# Antibody mutations against an ANR family transcriptional regulator

Target sequence: MFRDLTMSKAQRSSQALHTAARLAEHRKKWYSAAELYEAAASLWPGKGISLMRRAEQCRSLVVDACDEMDFED

Starting antibody Fv: VH: QVQLVQSGAEVKKPGSSVKVSCKASGYTFTSHNIHWVRQAPGQGLEWMGIIDPKDGATYYNQRFKGRVTITADESTSTAYMELSSLRSEDTAVYYCARIPDDDIYEDYWGQGTLVTVSS VL: DIVMTQTPLSLSVTPGQPASISCRSSQSLLSGGIPTRFHWYLQKPGQSPQLLIYKVSNRASGVPDRFSGSGSGTDFTLKISRVEAEDVGVYYCMQLLGVKATFGQGTKLEIK

In silico complex, binder last:
């Protein structure tokens, strides 16, 4: 598959945002992770469905998680 | 000659399910996403969800709270939308559509499928 | 969710006169580095919706040049320079930022 060799600037930016989203998710920064996944989806429509599903999952964890973790940031 | 041809009208009772089909022709089925949109009588357009037929990934409008399931069968070039736990307010015309993205400037809509939910 | 608000919701126009329909989004539709995915549709009586204008200002194939679109960010406008009888129907704006589409409420255009 040659898509990585021909990625557009927007697709490369999307990939960077996706990486940041995964890091935020790993750190349990659910709100930030959701925002980053949504931004990544906007820049790469072909991967948008999966990225939006991850964002939704992260937003559900904001509701379940104590808001005090978000306030510490 | 891209075409999206939908299954015929259905009459359903409250609490049941409906599965509407959308057969695609004239293009490579797995190369484009399929959207589902409905329109209640006299009302506007309401987006229900999207599927990537290549890998089956879906994203749904949360208003349906898990009542909608969208699938695709690559072997028949057909997408499906199933709506469960039907209510009278689900009476609508249901459309499948290819909607423009960055690489495509054309859209194609199915002819619509009337689903009537009545006792 | 992004809410799309159309005004007016109903429009009655004398043939040959101009018409203008406004659509406002609840948040910016700008997405850095790609064209804004904001579209106008016309649904004529008894028909499926058909694309009129894509990506804010581009006329779809076969759409007369009396239709034009403009706007940016949150504020978008469809203009018809001279309304004809065949323009009767309901006009919808639609956004597709990411994968989730939202439609405006629709603007019904009638001939006076």
């Amino acid at each position: 598959m040659f898509r990585d060799l021909t990625m557009s600037k927007a697709q490369r930016s999307s990939q960077a945002l996706h990486t940041a989203a995964r890091l935020a998710e790993h750190r349990k920064k659910w709100y930030s992770a959701a925002e980053l996944y949504e931004a990544a989806a906007s820049l790469w429509p072909g991967k948008g469905i999966s990225l939006m599903r991850r964002a939704e999952q992260c937003r559900s964890l904001v509701v379940d998680a104590c808001d005090e973790m978000d306030f510490e940031d | 000659q891209v075409q999206l041809v939908q299954s015929g009208a259905e009459v359903k009772k409250p609490g049941s399910s409906v599965k509407v089909s959308c057969k695609a022709s004239g293009y490579t089925f797995t190369s484009h996403n399929i959207h589902w949109v409905r329109q209640a009588p006299g009302q506007g357009l309401e987006w229900m969800g999207i599927i990537d037929p290549k890998d089956g990934a879906t994203y749904y409008n949360q208003r349906f709270k898990g009542r909608v399931t969208i699938t695709a069968d690559e072997s028949t070039s057909t997408a499906y939308m199933e709506l469960s736990s039907l209510r009278s307010e689900d009476t609508a015309v249901y459309y499948c559509a290819r909607i423009p993205d960055d690489d495509i400037y054309e859209d194609y809509w199915g002819q619509g499928t009337l689903v009537t939910v009545s006792s | 969710d992004i809410v799309m608000t159309q005004t007016p919701l109903s429009l009655s126009v004398t043939p040959g006169q101009p018409a203008s329909i406004s659509c406002r989004s609840s948040q910016s539709l700008l997405s850095g580095g790609i064209p804004t995915r904001f579209h106008w549709y016309l649904q004529k009586p008894g028909q499926s919706p058909q694309l009129l204008i894509y990506k804010v200002s581009n006329r779809a194939s076969g759409v007369p040049d009396r239709f034009s679109g403009s706007g940016s960010g949150t504020d978008f406008t469809l203009k018809i320079s001279r309304v004809e009888a065949e323009d009767v129907g309901v006009y919808y704006c639609m956004q597709l930022l990411g994968v989730k589409a939202t439609f405006g409420q629709g603007t019904k255009l009638e001939i006076k």

The site on this ANR family regulator centres on a short loop, Trp44, Pro45 and Gly46, and the helices on either side. One carries Ala39, Ser42 and Leu43, and the other Gly48, Ile49, Met52, Arg53 and Glu56. Lys9, Ala10 and Gln11 lie on a helix nearer the N terminus.

HC and LC mark the antibody's heavy and light chains, each numbered sequentially; residues with neither label belong to the target. Every structure and outcome here is a computational prediction, and none was measured. The starting Fv, our first working design, cannot be placed on the target with confidence.

## LC Ile34Val

LC Ile34 sits in CDR-L1, with no reliable contacts to describe. Computed binding stays about level, and the mutation is not kept. Removing one carbon leaves the placement uncertain, so there is no structural explanation to offer.

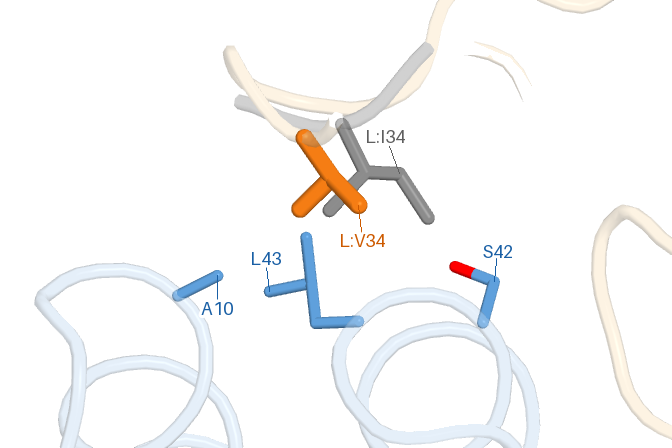
LC Ile34Val near Ala10, Ser42 and Leu43, with the old side chain gray, the new one orange and target residues blue. These views use one predicted model apiece and draw its polar contacts as dashes; the text follows the consensus of the predictions, so the two can differ.

## HC Asp101Pro / LC Ser31Ile

Polar residues in CDR-H3 and CDR-L1, their partners unknown, become nonpolar. Predicted affinity is far higher, and this mutant becomes the working design. The Fv now has a defined pose, with HC Pro101 against Pro45 and LC Ile31 against Ser42. Proline may stiffen its loop while isoleucine adds packing surface, but their contributions cannot be separated.

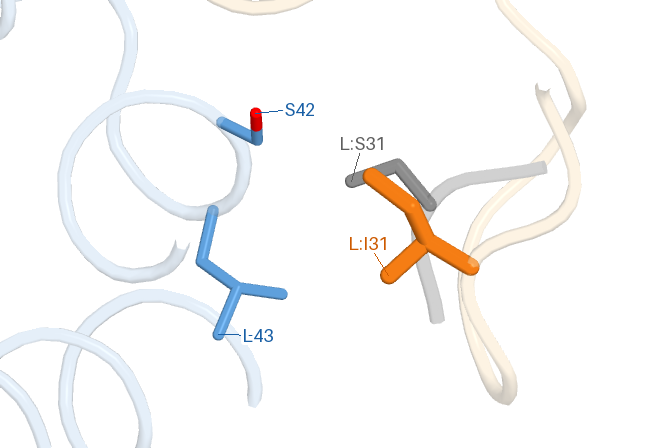
LC Ser31Ile beside target Ser42 and Leu43.

## LC Arg37Tyr

LC Arg37, in CDR-L1, hydrogen-bonds to the Ser42 backbone and rests on Pro45. The mutant underperforms in silico and is dropped. Tyrosine lies against Ser42 but keeps neither interaction, and a new hydrogen bond from the LC Gly98 backbone to Ser42 apparently does not compensate.

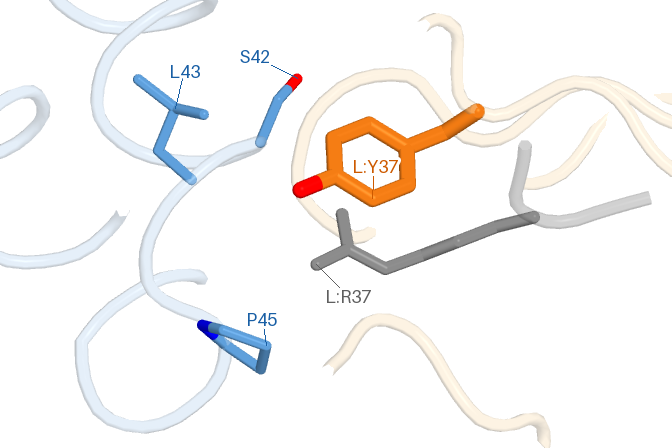
LC Arg37Tyr with target Ser42, Leu43 and Pro45.

## HC Asp52Trp

In CDR-H2, HC Asp52 only grazes Ile49. With tryptophan there, computed binding goes down sharply, so aspartate stays. No dependable pose remains, perhaps because the large indole has no room.

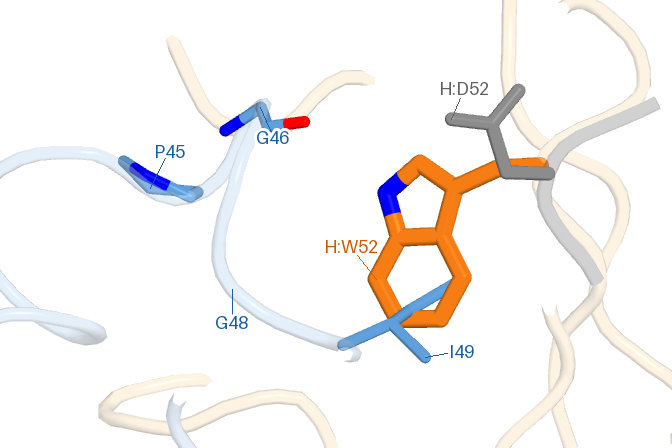
HC Asp52Trp laid onto the earlier pose, with target Pro45, Gly46, Gly48 and Ile49.

## HC Tyr59His

HC Tyr59, also in CDR-H2, lies across Met52, Arg53 and Glu56. Predicted affinity is lower with histidine, which is set aside. The smaller ring loses Arg53, although HC Gln62 now reaches Glu56. This helix face probably prefers a broader, less polar ring.

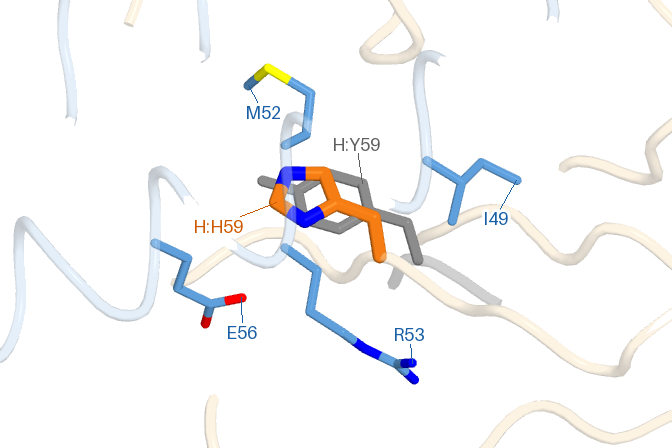
HC Tyr59His with target Ile49, Met52, Arg53 and Glu56.

## HC Ala57Val / LC Leu97Thr

HC Ala57 in CDR-H2 sits against Ile49, and LC Leu97 in CDR-L3 brushes Ser42. The pair makes little difference in silico, and neither is retained. Valine still meets Ile49, while threonine lightly touches Ser42 and Pro45. Both changes look tolerated, though opposing effects could cancel.

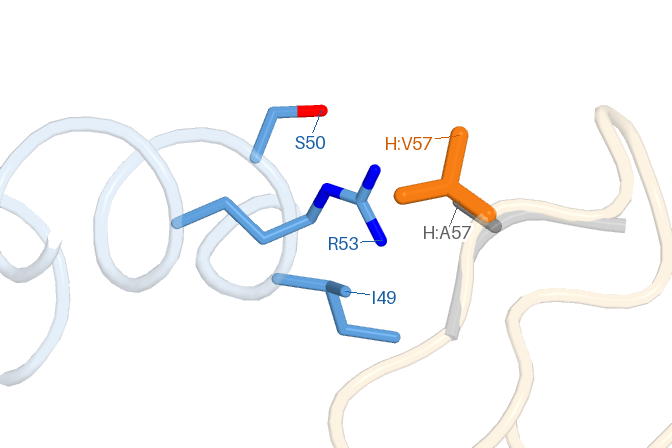
HC Ala57Val beside target Ile49, Ser50 and Arg53.

## HC Tyr59Phe

This mutation removes the hydroxyl from the ring covering Met52, Arg53 and Glu56. Computed binding goes up, and HC Phe59 joins the working design. Its partners are unchanged, so contacts do not explain the gain. Possibly the hydroxyl was shedding water without earning a hydrogen bond in return.

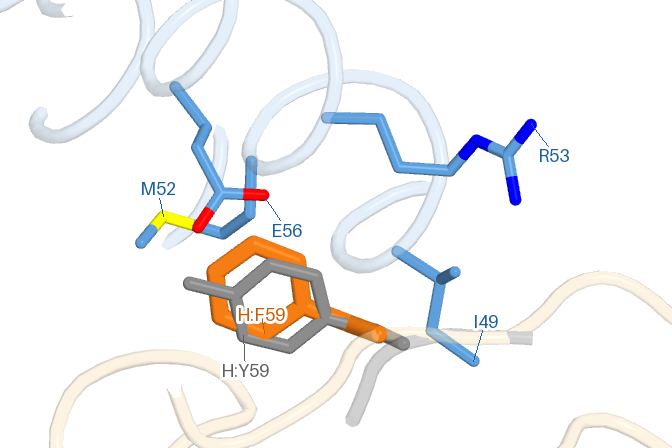
HC Tyr59Phe with target Ile49, Met52, Arg53 and Glu56.

## LC Val99Arg

LC Val99 of CDR-L3 nestles against Gly48, Ile49 and Met52. Arginine underperforms badly in silico and is discarded. The Fv can no longer be placed reliably, plausibly because a long, charged side chain cannot fit this compact nonpolar patch.

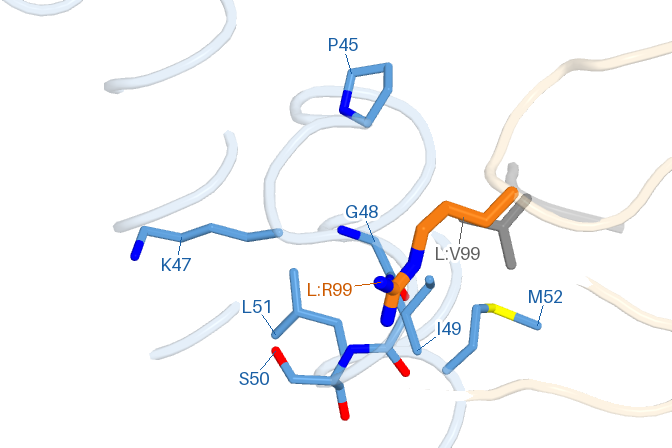
LC Val99Arg laid onto the earlier pose, with target residues including Gly48, Ile49 and Met52.

## LC Ile31Tyr / LC Val99Trp

LC Ile31 currently touches Ser42 and Leu43, while LC Val99 meets Gly48, Ile49 and Met52. Predicted affinity is much lower, and the working design stands. The pose again becomes uncertain. Either aromatic could crowd the interface, and this mutant cannot tell us which.

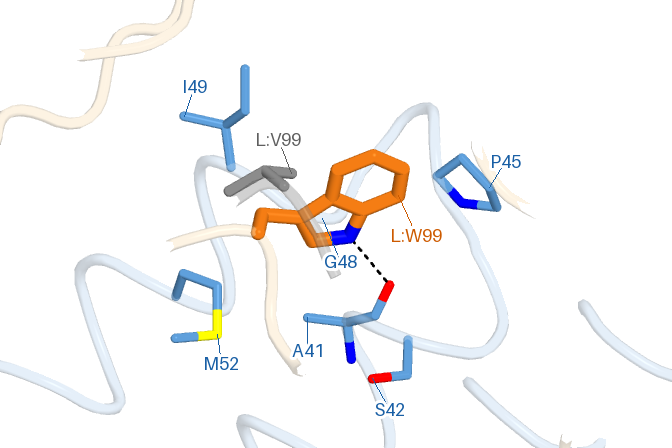
LC Val99Trp with target Ala41, Ser42, Pro45, Gly48, Ile49 and Met52.

## HC Ala57Phe

In the present working design, HC Ala57 makes only glancing contact with Ile49. Phenylalanine sends computed binding steeply down and is rejected. No trustworthy pose emerges. Since valine seemed acceptable here, the likely problem is size.

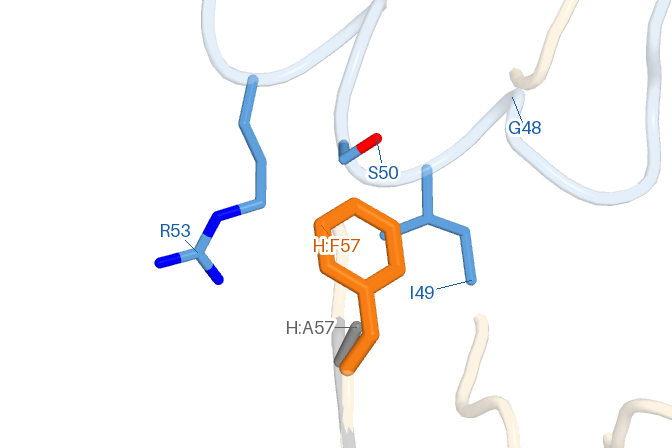
HC Ala57Phe laid onto the earlier pose, with target Gly48, Ile49, Ser50 and Arg53.

## HC Pro101Met

HC Pro101 rests against target Pro45. The methionine mutant underperforms in silico, so proline remains. Methionine scarcely reaches Pro45, and LC Arg37 loses it too. New light-chain contacts with Ala39 and Ser42 do not offset the change, suggesting that proline's rigid ring helps seat the antibody on the target loop.

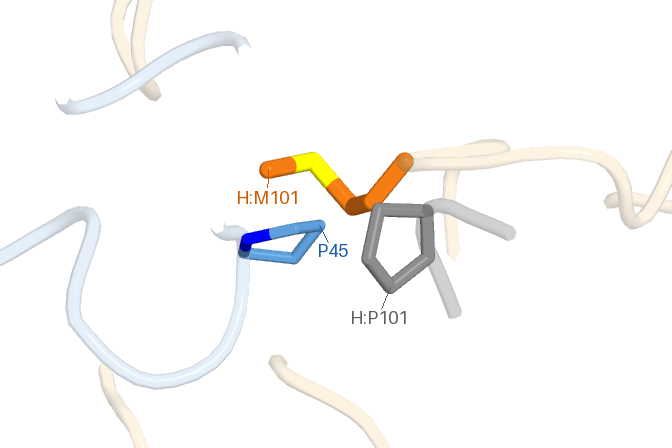
HC Pro101Met beside target Pro45.

## LC Arg37Phe

LC Arg37 still bonds to the Ser42 backbone and leans on Pro45. Predicted affinity is higher with phenylalanine, which is carried forward. The ring contacts Leu43 and Pro45. HC Asp102 gains a hydrogen bond to Gln11 and contact with Pro45, and LC Ile31 reaches Ala39, although HC Phe59 loses Arg53.

A nonpolar ring seems well matched to leucine and proline. Tyrosine's hydroxyl may have prevented the same fit, though that mutant also lacked HC Phe59.

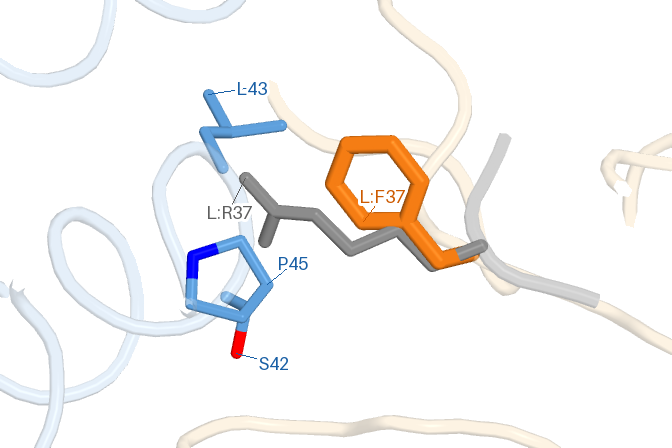
LC Arg37Phe with target Ser42, Leu43 and Pro45, the old binder laid onto the new pose.

## HC Thr58Trp / LC Gly98His

Both original residues hydrogen-bond through their backbones, HC Thr58 (CDR-H2) to Arg53 and LC Gly98 (CDR-L3) to Ser42. Computed binding goes far down, and neither mutation is kept.

Tryptophan touches Arg53 without the hydrogen bond. Histidine keeps its backbone bond, bonds further to Ser42, and meets Glu38 and Met52. Meanwhile HC Asp102 loses Gln11 and Pro45, and LC Leu96 loses Pro45. Bulk at either position may pry the antibody off the central loop.

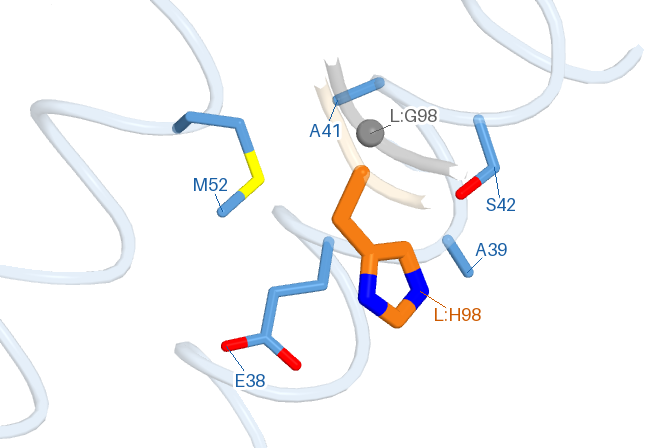
LC Gly98His with target Glu38, Ala39, Ala41, Ser42 and Met52.

## HC Phe59Arg / HC Asp102Ile

HC Phe59 covers Met52 and Glu56, while HC Asp102 in CDR-H3 hydrogen-bonds to Gln11 and Trp44 and touches Pro45. This mutant heavily underperforms in silico and is abandoned. Its placement is unresolved. Losing the ring, the hydrogen bonds or both could be responsible.

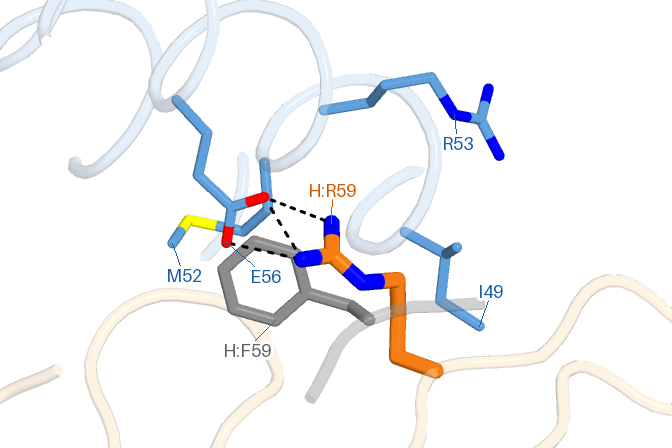
HC Phe59Arg with target Ile49, Met52, Arg53 and Glu56.

## LC Ile31Tyr

LC Ile31, now against Ala39 and Leu43, is changed on its own. Predicted affinity is far lower, so isoleucine stays. The pose shifts, with tyrosine landing on Glu35 and Leu36. Despite some gains elsewhere, LC Ile34 loses Lys9 and Ala10, and HC Asp102 loses its bond to Gln11. The ring is probably too large for isoleucine's niche, which may also have hurt the earlier double mutant.

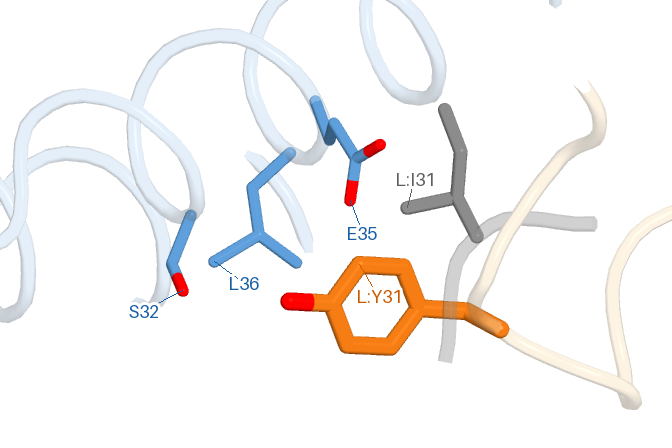
LC Ile31Tyr with target Ser32, Glu35 and Leu36, the old binder laid onto the new pose.

## HC Asn33Gln

HC Asn33 in CDR-H1 just skims Gly46 and Ile49. Computed binding is essentially unchanged, and asparagine is retained. The longer glutamine presses against both and hydrogen-bonds to the Gly46 backbone, while HC Phe59 regains Arg53. The contacts do not explain the flat result; ordering a more flexible side chain may cost what they supply.

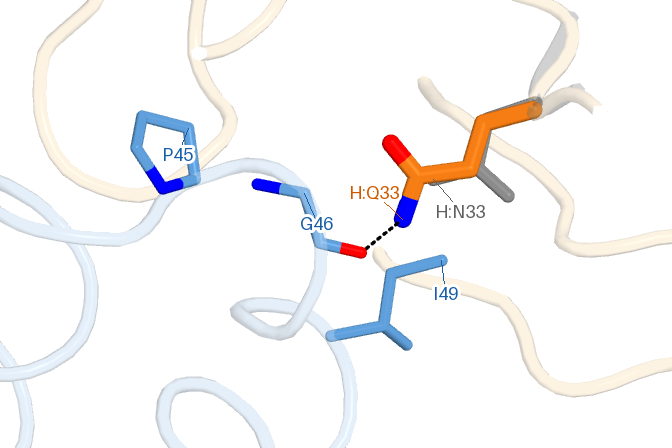
HC Asn33Gln with target Pro45, Gly46 and Ile49.

## The resulting design

The best design carries HC Tyr59Phe / HC Asp101Pro / LC Ser31Ile / LC Arg37Phe. It far outperforms the start in silico, with a confidently predicted interface.

Final sequence: VH: QVQLVQSGAEVKKPGSSVKVSCKASGYTFTSHNIHWVRQAPGQGLEWMGIIDPKDGATFYNQRFKGRVTITADESTSTAYMELSSLRSEDTAVYYCARIPPDDIYEDYWGQGTLVTVSS VL: DIVMTQTPLSLSVTPGQPASISCRSSQSLLIGGIPTFFHWYLQKPGQSPQLLIYKVSNRASGVPDRFSGSGSGTDFTLKISRVEAEDVGVYYCMQLLGVKATFGQGTKLEIK

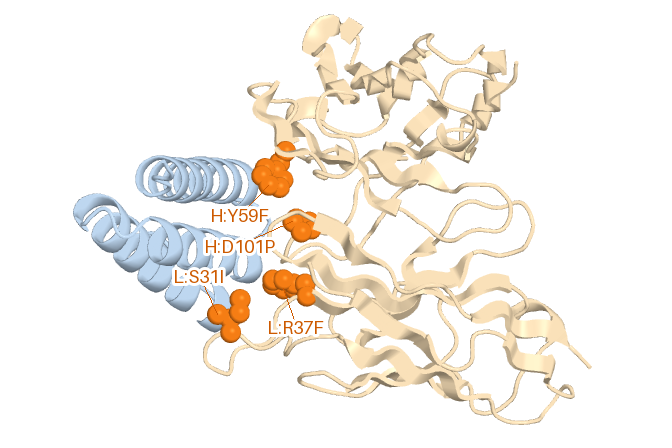
The final complex, with the target pale blue, the binder pale orange and side chains that differ from the start as orange spheres.

## What this target wants

The predictions favor nonpolar side chains of well-matched size around the target loop: proline at HC 101, finally resting on Gly46, phenylalanine at LC 37 against Leu43 and Pro45, and isoleucine at LC 31 against Ala39 and Leu43. LC Ile34 and LC Leu96 extend this surface. On the following helix, they favor compact valine at LC 99 and phenylalanine at HC 59, both touching Met52, with HC Ile50 against Ile49.

The modelled hydrogen bonds worth preserving run from HC Asp102 to Gln11 and Trp44, from the HC Thr58 backbone to Arg53, and from the LC Gly98 backbone to Ser42.

The predictions disfavor large aromatics at HC 52, HC 57 and LC 31, arginine at LC 99, and polar rings at HC 59 and LC 37. They also suggest judging each new contact by what it displaces, especially around Pro45 and Gln11.